Student: What surface does this nanobody cover on its target, a bacterial VapC family toxin?

Tutor: A mostly helical patch where acidic side chains sit among hydrophobic ones, including a loop tryptophan. All structures and outcomes here are computed predictions, untested by experiment.

Student: The target sequence is: MSGFVLDASAVIAELFDEPGADAVHEAIESGATMSAVNAAEVAAKLGADGWADAEVPLVFDGIDIVPFDLPHALLSGRYRQTTRHLGLGLGDRACLAAACLSQQTALTADRAWRSLVIEGVEIICIR

The starting binder, numbered sequentially along its chain, is: QVQLQESGGGLVQAGGSLRLSCAASGNTVSSFITGWYRQAPGKEREFVAAILPTGRALYADSVKGRFTISRDNAKNTVYLQMNSLKPEDTAVYYCASIGEGYWGQGTQVTVSS

Structure prediction before any mutation:
Amino acid sequence: MSGFVLDASAVIAELFDEPGADAVHEAIESGATMSAVNAAEVAAKLGADGWADAEVPLVFDGIDIVPFDLPHALLSGRYRQTTRHLGLGLGDRACLAAACLSQQTALTADRAWRSLVIEGVEIICIR
Amino acid sequence: QVQLQESGGGLVQAGGSLRLSCAASGNTVSSFITGWYRQAPGKEREFVAAILPTGRALYADSVKGRFTISRDNAKNTVYLQMNSLKPEDTAVYYCASIGEGYWGQGTQVTVSS
């Protein structure tokens, strides 16, 4: 069984007990990973919501954060053309790249990804 | 409007145990992230433990393995079980709703050597 790579929406869903939160919780307990780019998106969201700087890192406890290196960057760039019709941002494409390079399943709460087909990447939408 | 009230603090000898309680009112405790913080004299307030609505527990490294956070939804209360207490654990302990900014008034824990 391959593991999961979480996007920002999945982690937010678990933090705030949104629909699908239990599936993300289980993924985290089984050793889920997350691109540093998606971690930055979560951090920005929490900061905007008024979380103290010391509190923000705690939400990543139990999640393995993958650096955003050149192979991830190049593949993320390539995905821009194949995802242009959905308008996916860098964070979304970084998640897909991480899933591709690690041969893991991308886990998202963003329903727009239900129509997304990326060669070599399995995508599960939690809601 | 969440109100948080801590209880259970006191004086205990090193190696002993205490259980702190954080009773919530104004909202259900399972709908927000509840945390424990502590502040020793002359030091900054520091994170101790938190429990997410999903039940996932988070701990500071200094207390991992010794402290356990839990939630009783029927009593709308979060607990902090503190075992193997050390003099370094002496502090005022605060319950807080992380991200929402509500704080209790604190309860003193004193661990004598």

Each trial is compared with the reference, the best design so far. Does the first mutation, I98L, cost us any binding?

Tutor: No, predicted binding holds about level. In the binder's CDR3, I98 rests against target W51 and E55, while leucine only grazes these and target L58. The starting design remains the reference.

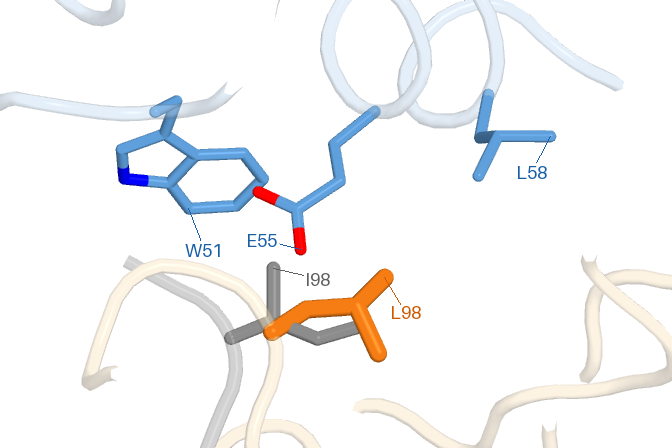
I98L near target W51, E55 and L58, with the old side chain gray, the new one orange and target residues blue. Each close-up shows one of several predicted models, with close polar atoms joined by dashes; the discussion ignores those that don't recur across predictions.

Student: After T54L in CDR2, does the binder bind more or less avidly?

Tutor: More avidly, the prediction says. Threonine hydrogen-bonds to target E14 and touches A21 and H25. Leucine gives up E14 but lies against D17, A21 and H25. Its larger nonpolar surface may outweigh the lost bond. T54L joins the reference.

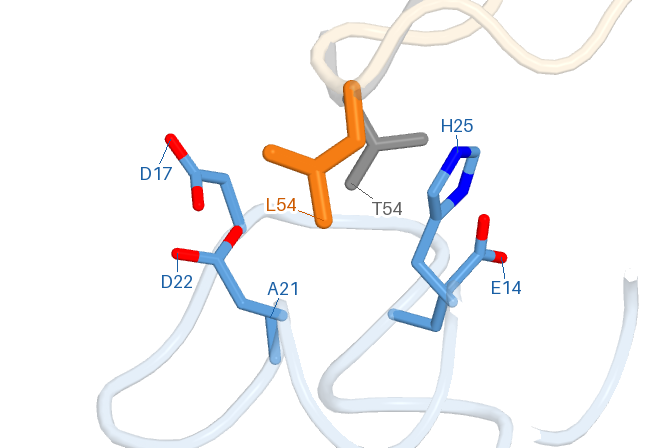
T54L beside target E14, D17, A21 and H25.

Student: Is the variant with L54I and G55Q predicted to be the better binder?

Tutor: No, predicted worse. Isoleucine trades target D17 for E14, and glutamine finds no lasting partner where glycine brushed target H25. Either mutation could be responsible.

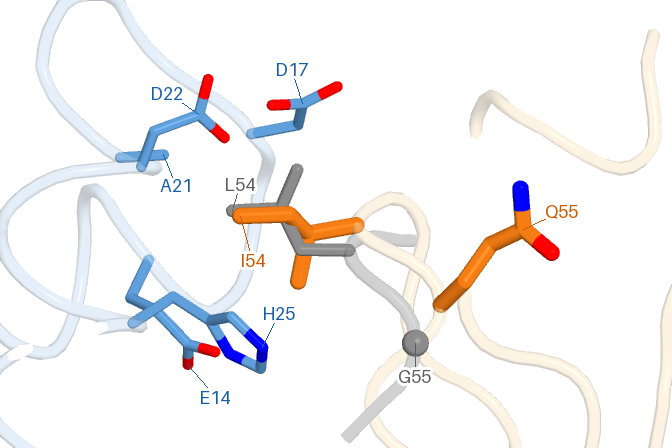
L54I and G55Q near target E14, D17, A21 and H25.

Student: Do L54T and L58N together improve complementarity?

Tutor: No, predicted binding worsens greatly, and no reliable pose emerges. L54T merely restores the starting residue, which points to L58N. The binder's L58 in CDR2 sits against target L58 and V59, a greasy spot that probably suits asparagine poorly.

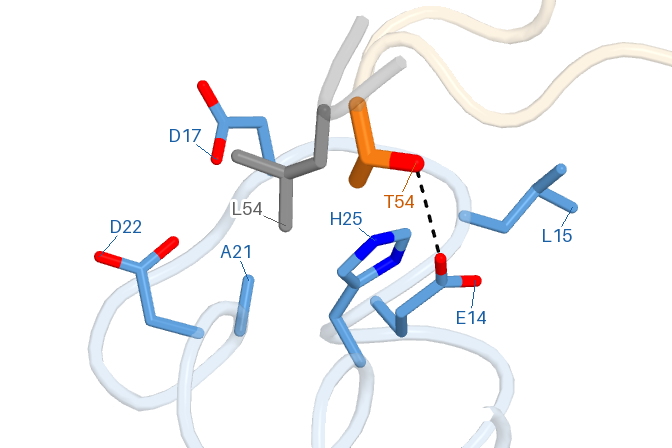
L54T near target E14, D17, A21 and H25.

Student: Would you expect L52V to loosen the binder's hold?

Tutor: Yes, the modelled hold loosens. The binder's L52 in CDR2 nestles against target L15, whereas valine only skims L15 and E14. It is probably too short.

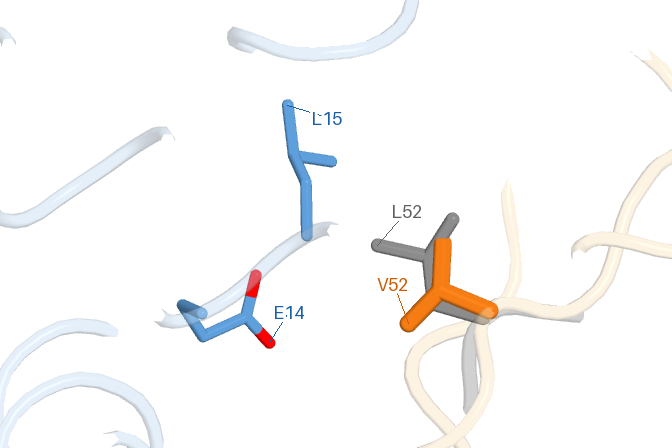
L52V beside target E14 and L15.

Student: Does R56N cost us anything?

Tutor: Yes, a great deal of predicted binding. The binder's R56 in CDR2 forms a salt bridge with target E14, leans on I28 and hydrogen-bonds to the backbone of V59 and D61. The variant cannot be placed with confidence, but short, neutral asparagine is unlikely to span those partners.

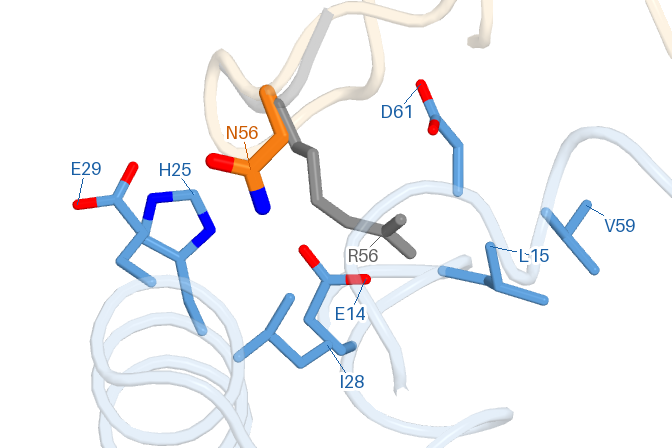
R56N laid onto the earlier design's pose, near target E14, I28, V59 and D61.

Student: With I33F and L58Y, is binding more or less avid?

Tutor: Much less avid, by prediction. In CDR1, phenylalanine meets target W51 as isoleucine did. Tyrosine keeps target L58 but swaps V59 for D61. The binder also loses R56's bond to the V59 backbone and K64's salt bridge with D61. Tyrosine may crowd this corner, though its effect isn't isolated.

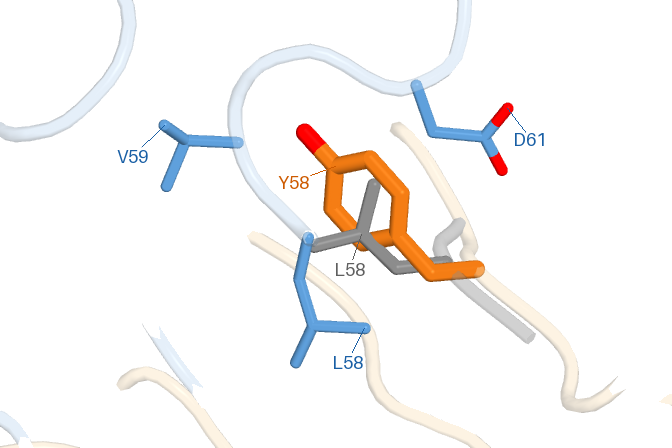
L58Y beside target L58, V59 and D61.

Student: Is L54T with I98V predicted to bind better?

Tutor: No, predicted worse. Threonine regains its bond to target E14 but leaves D17, and valine still touches W51. Undoing T54L could explain the drop, so valine's share is unclear.

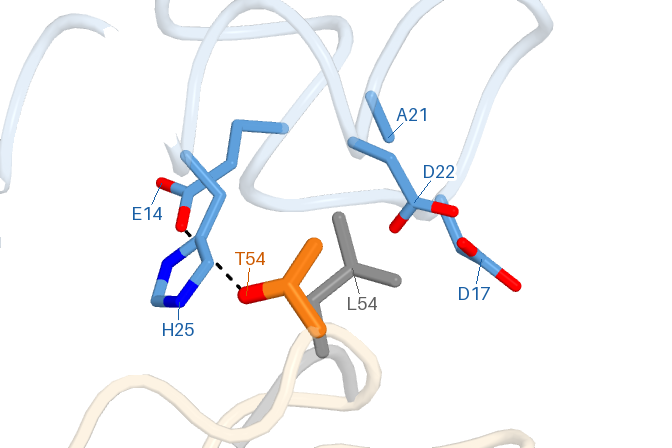
L54T beside target E14, D17, A21 and H25.

Student: Does R56K improve the fit?

Tutor: No, computed binding is far worse, with no trustworthy pose. Lysine keeps the charge, so charge alone seems insufficient. Arginine's broad guanidinium group can presumably engage target E14 and the backbone of V59 and D61 at once.

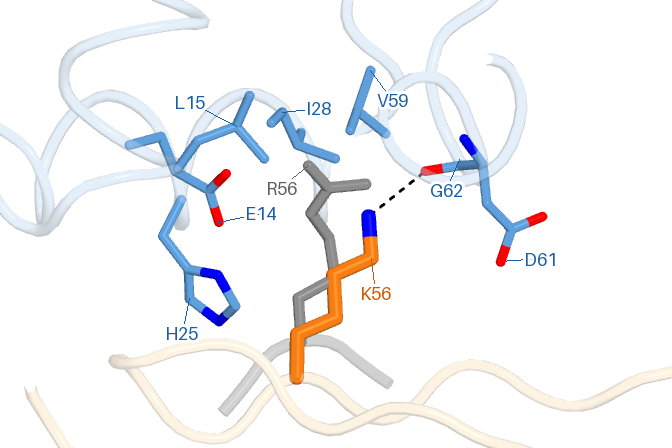
R56K near target E14, I28, V59 and D61.

Student: Would G55A with G99E loosen the hold?

Tutor: Yes, it is expected to loosen. Alanine loses glycine's faint touch on target H25, while glutamate in CDR3 adds contact with target F16. A carboxylate may suit that ring poorly, or CDR2 may need glycine's flexibility; this trial can't separate the two.

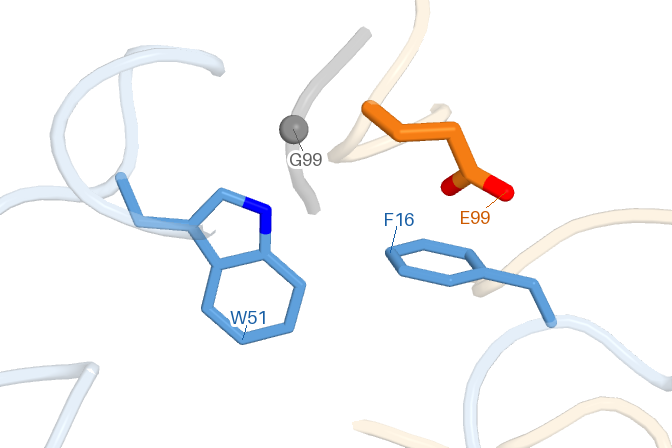
G99E near target F16 and W51.

Student: Do I98Y and G99D cost us any binding?

Tutor: No, they gain predicted binding. Tyrosine lies against target W51, as isoleucine did, and adds a hydrogen bond to E55. Aspartate, like glycine, has no steady partner. The contacts suggest tyrosine helps, but the mutations arrive together. Both join L54 in the reference.

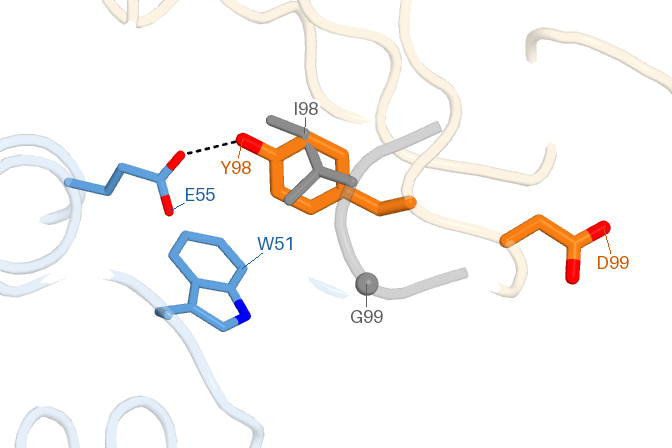
I98Y and G99D near target W51 and E55, with the old binder laid onto the new pose.

Student: On this reference, does R56N make binding more or less avid?

Tutor: Far less avid in the model, again without a dependable pose. The altered CDR3 apparently cannot make up for arginine's links to target E14, I28, V59 and D61.

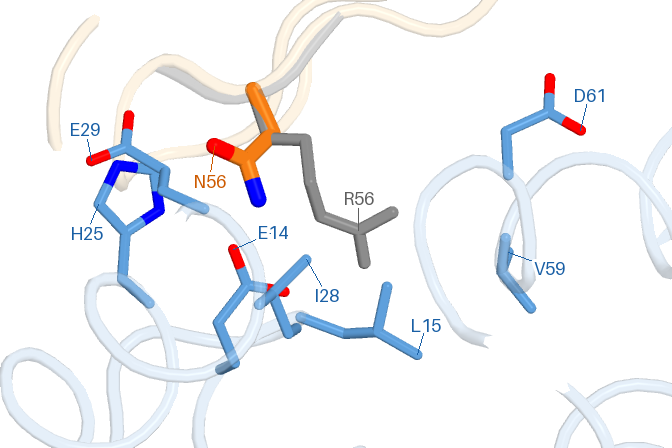
R56N laid onto the earlier design's pose, with target E14, I28, V59 and D61 drawn.

Student: Is L52Q predicted to be the better binder?

Tutor: No, predicted far worse, and its placement is uncertain. Glutamine has the length valine lacked, but its polar amide is probably a poor partner for target L15.

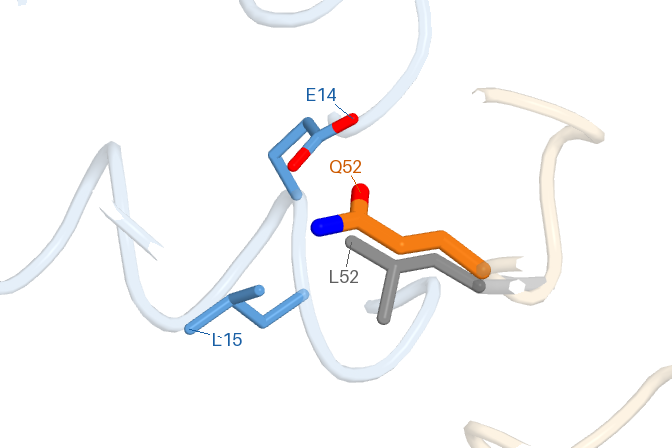
L52Q near target E14 and L15.

Student: Do L54S and G55A improve complementarity?

Tutor: No, modelled binding worsens sharply, leaving no convincing pose. In this reference, the binder's L54 covers target D17, A21 and H25, and its backbone hydrogen-bonds to H25. Serine offers little nonpolar surface, and alanine may strain the loop, so both are suspects.

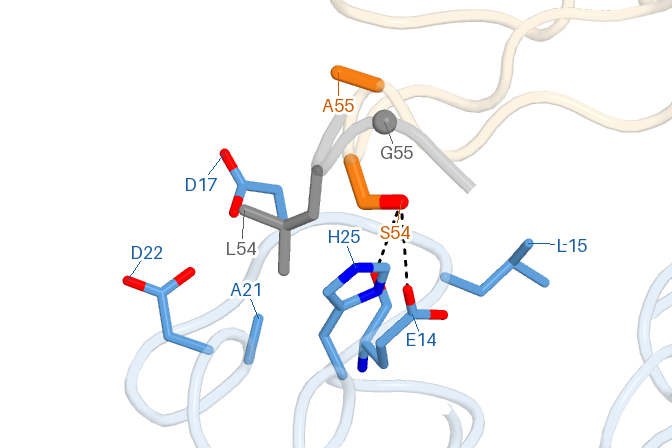
L54S and G55A near target D17, A21 and H25.

Student: Would you expect L54V with L58Y to loosen the hold?

Tutor: Yes, the predicted hold is far looser, and the pose is unresolved. Valine may fall short of leucine's reach across target D17, A21 and H25, and tyrosine may crowd target L58 and V59. Both trials containing L58Y fare badly, though neither tests it alone.

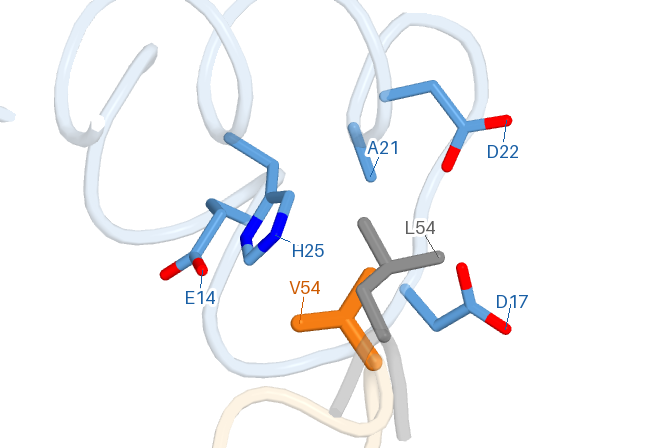
L54V near target D17, A21 and H25.

Student: Do L52H and L54V cost us anything?

Tutor: Yes, predicted binding falls steeply, with no credible pose to inspect. The binder gives up the leucine facing target L15 and the one facing D17, A21 and H25. Histidine's polarity or valine's shortness could explain it.

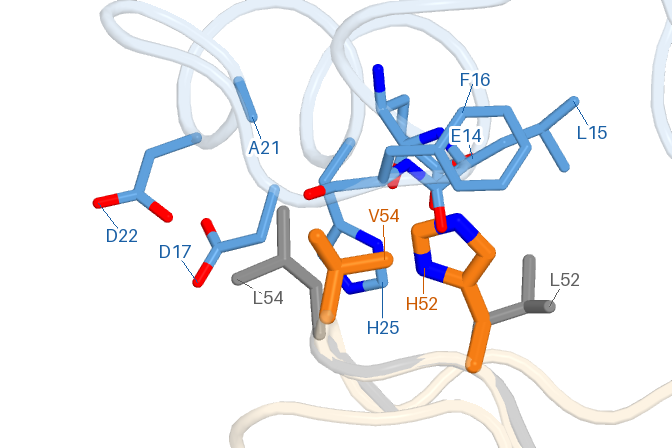
L52H and L54V laid onto the earlier design's pose, near target L15, D17, A21 and H25.

Student: After Y98F, is binding more or less avid?

Tutor: Less avid, the model suggests. Phenylalanine keeps the contact with target W51 but loses the hydrogen bond to E55. Only the hydroxyl is removed, so that bond probably contributes.

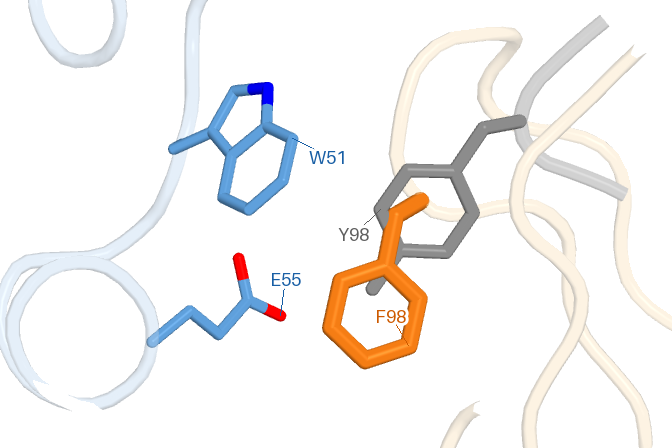
Y98F beside target W51 and E55.

Student: Is P53D predicted to bind better?

Tutor: No, predicted far worse, with no settled pose. The binder's P53 in CDR2 rests on target D17. Aspartate would likely be repelled there, and the loop would also lose proline's rigidity.

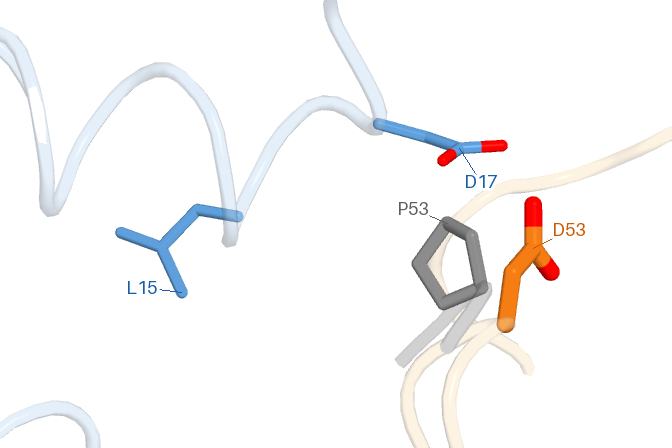
P53D near target L15 and D17.

Student: Which design is best overall?

Tutor: The one carrying T54L, I98Y and G99D. It is predicted to bind far better than the start, although confidence in its interface is only moderate.

Its sequence is: QVQLQESGGGLVQAGGSLRLSCAASGNTVSSFITGWYRQAPGKEREFVAAILPLGRALYADSVKGRFTISRDNAKNTVYLQMNSLKPEDTAVYYCASYDEGYWGQGTQVTVSS

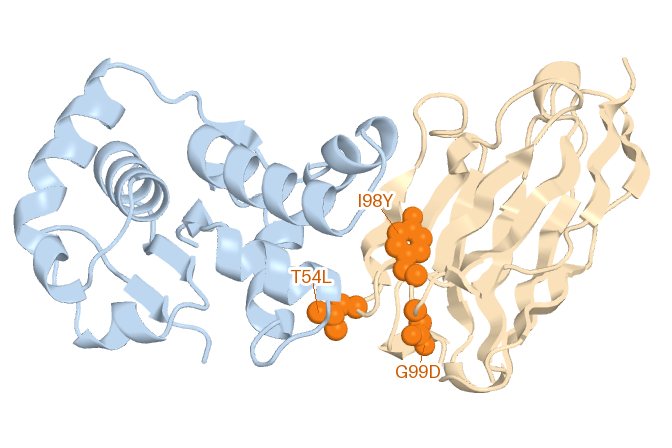
The final complex, with the target pale blue, the binder pale orange and side chains that differ from the start as orange spheres.

Student: So what does this target want from a binder?

Tutor: The predictions favor an interface built around CDR2. Binder position 56 wants arginine, linking target E14 to the backbone of V59 and D61. Leucines do best at binder position 52 against target L15, at 54 against D17, A21 and H25, and at 58 against target L58 and V59. The binder's P53 and G55 are worth keeping, though glycine is never changed alone.

In CDR3, the predictions favor tyrosine at 98, with its ring on target W51 and its hydroxyl bonded to E55. The role of the binder's D99 remains unexplained. Around these, binder I33 meets target F16 and W51, Y37 bonds to E55, F47 lies on target E55 and L58, and K64 pairs with D61.

The predictions argue against replacing R56, even with lysine, putting an acid opposite target D17, or swapping the CDR2 leucines for shorter or polar residues. A bulky ring at binder position 58 also looks risky.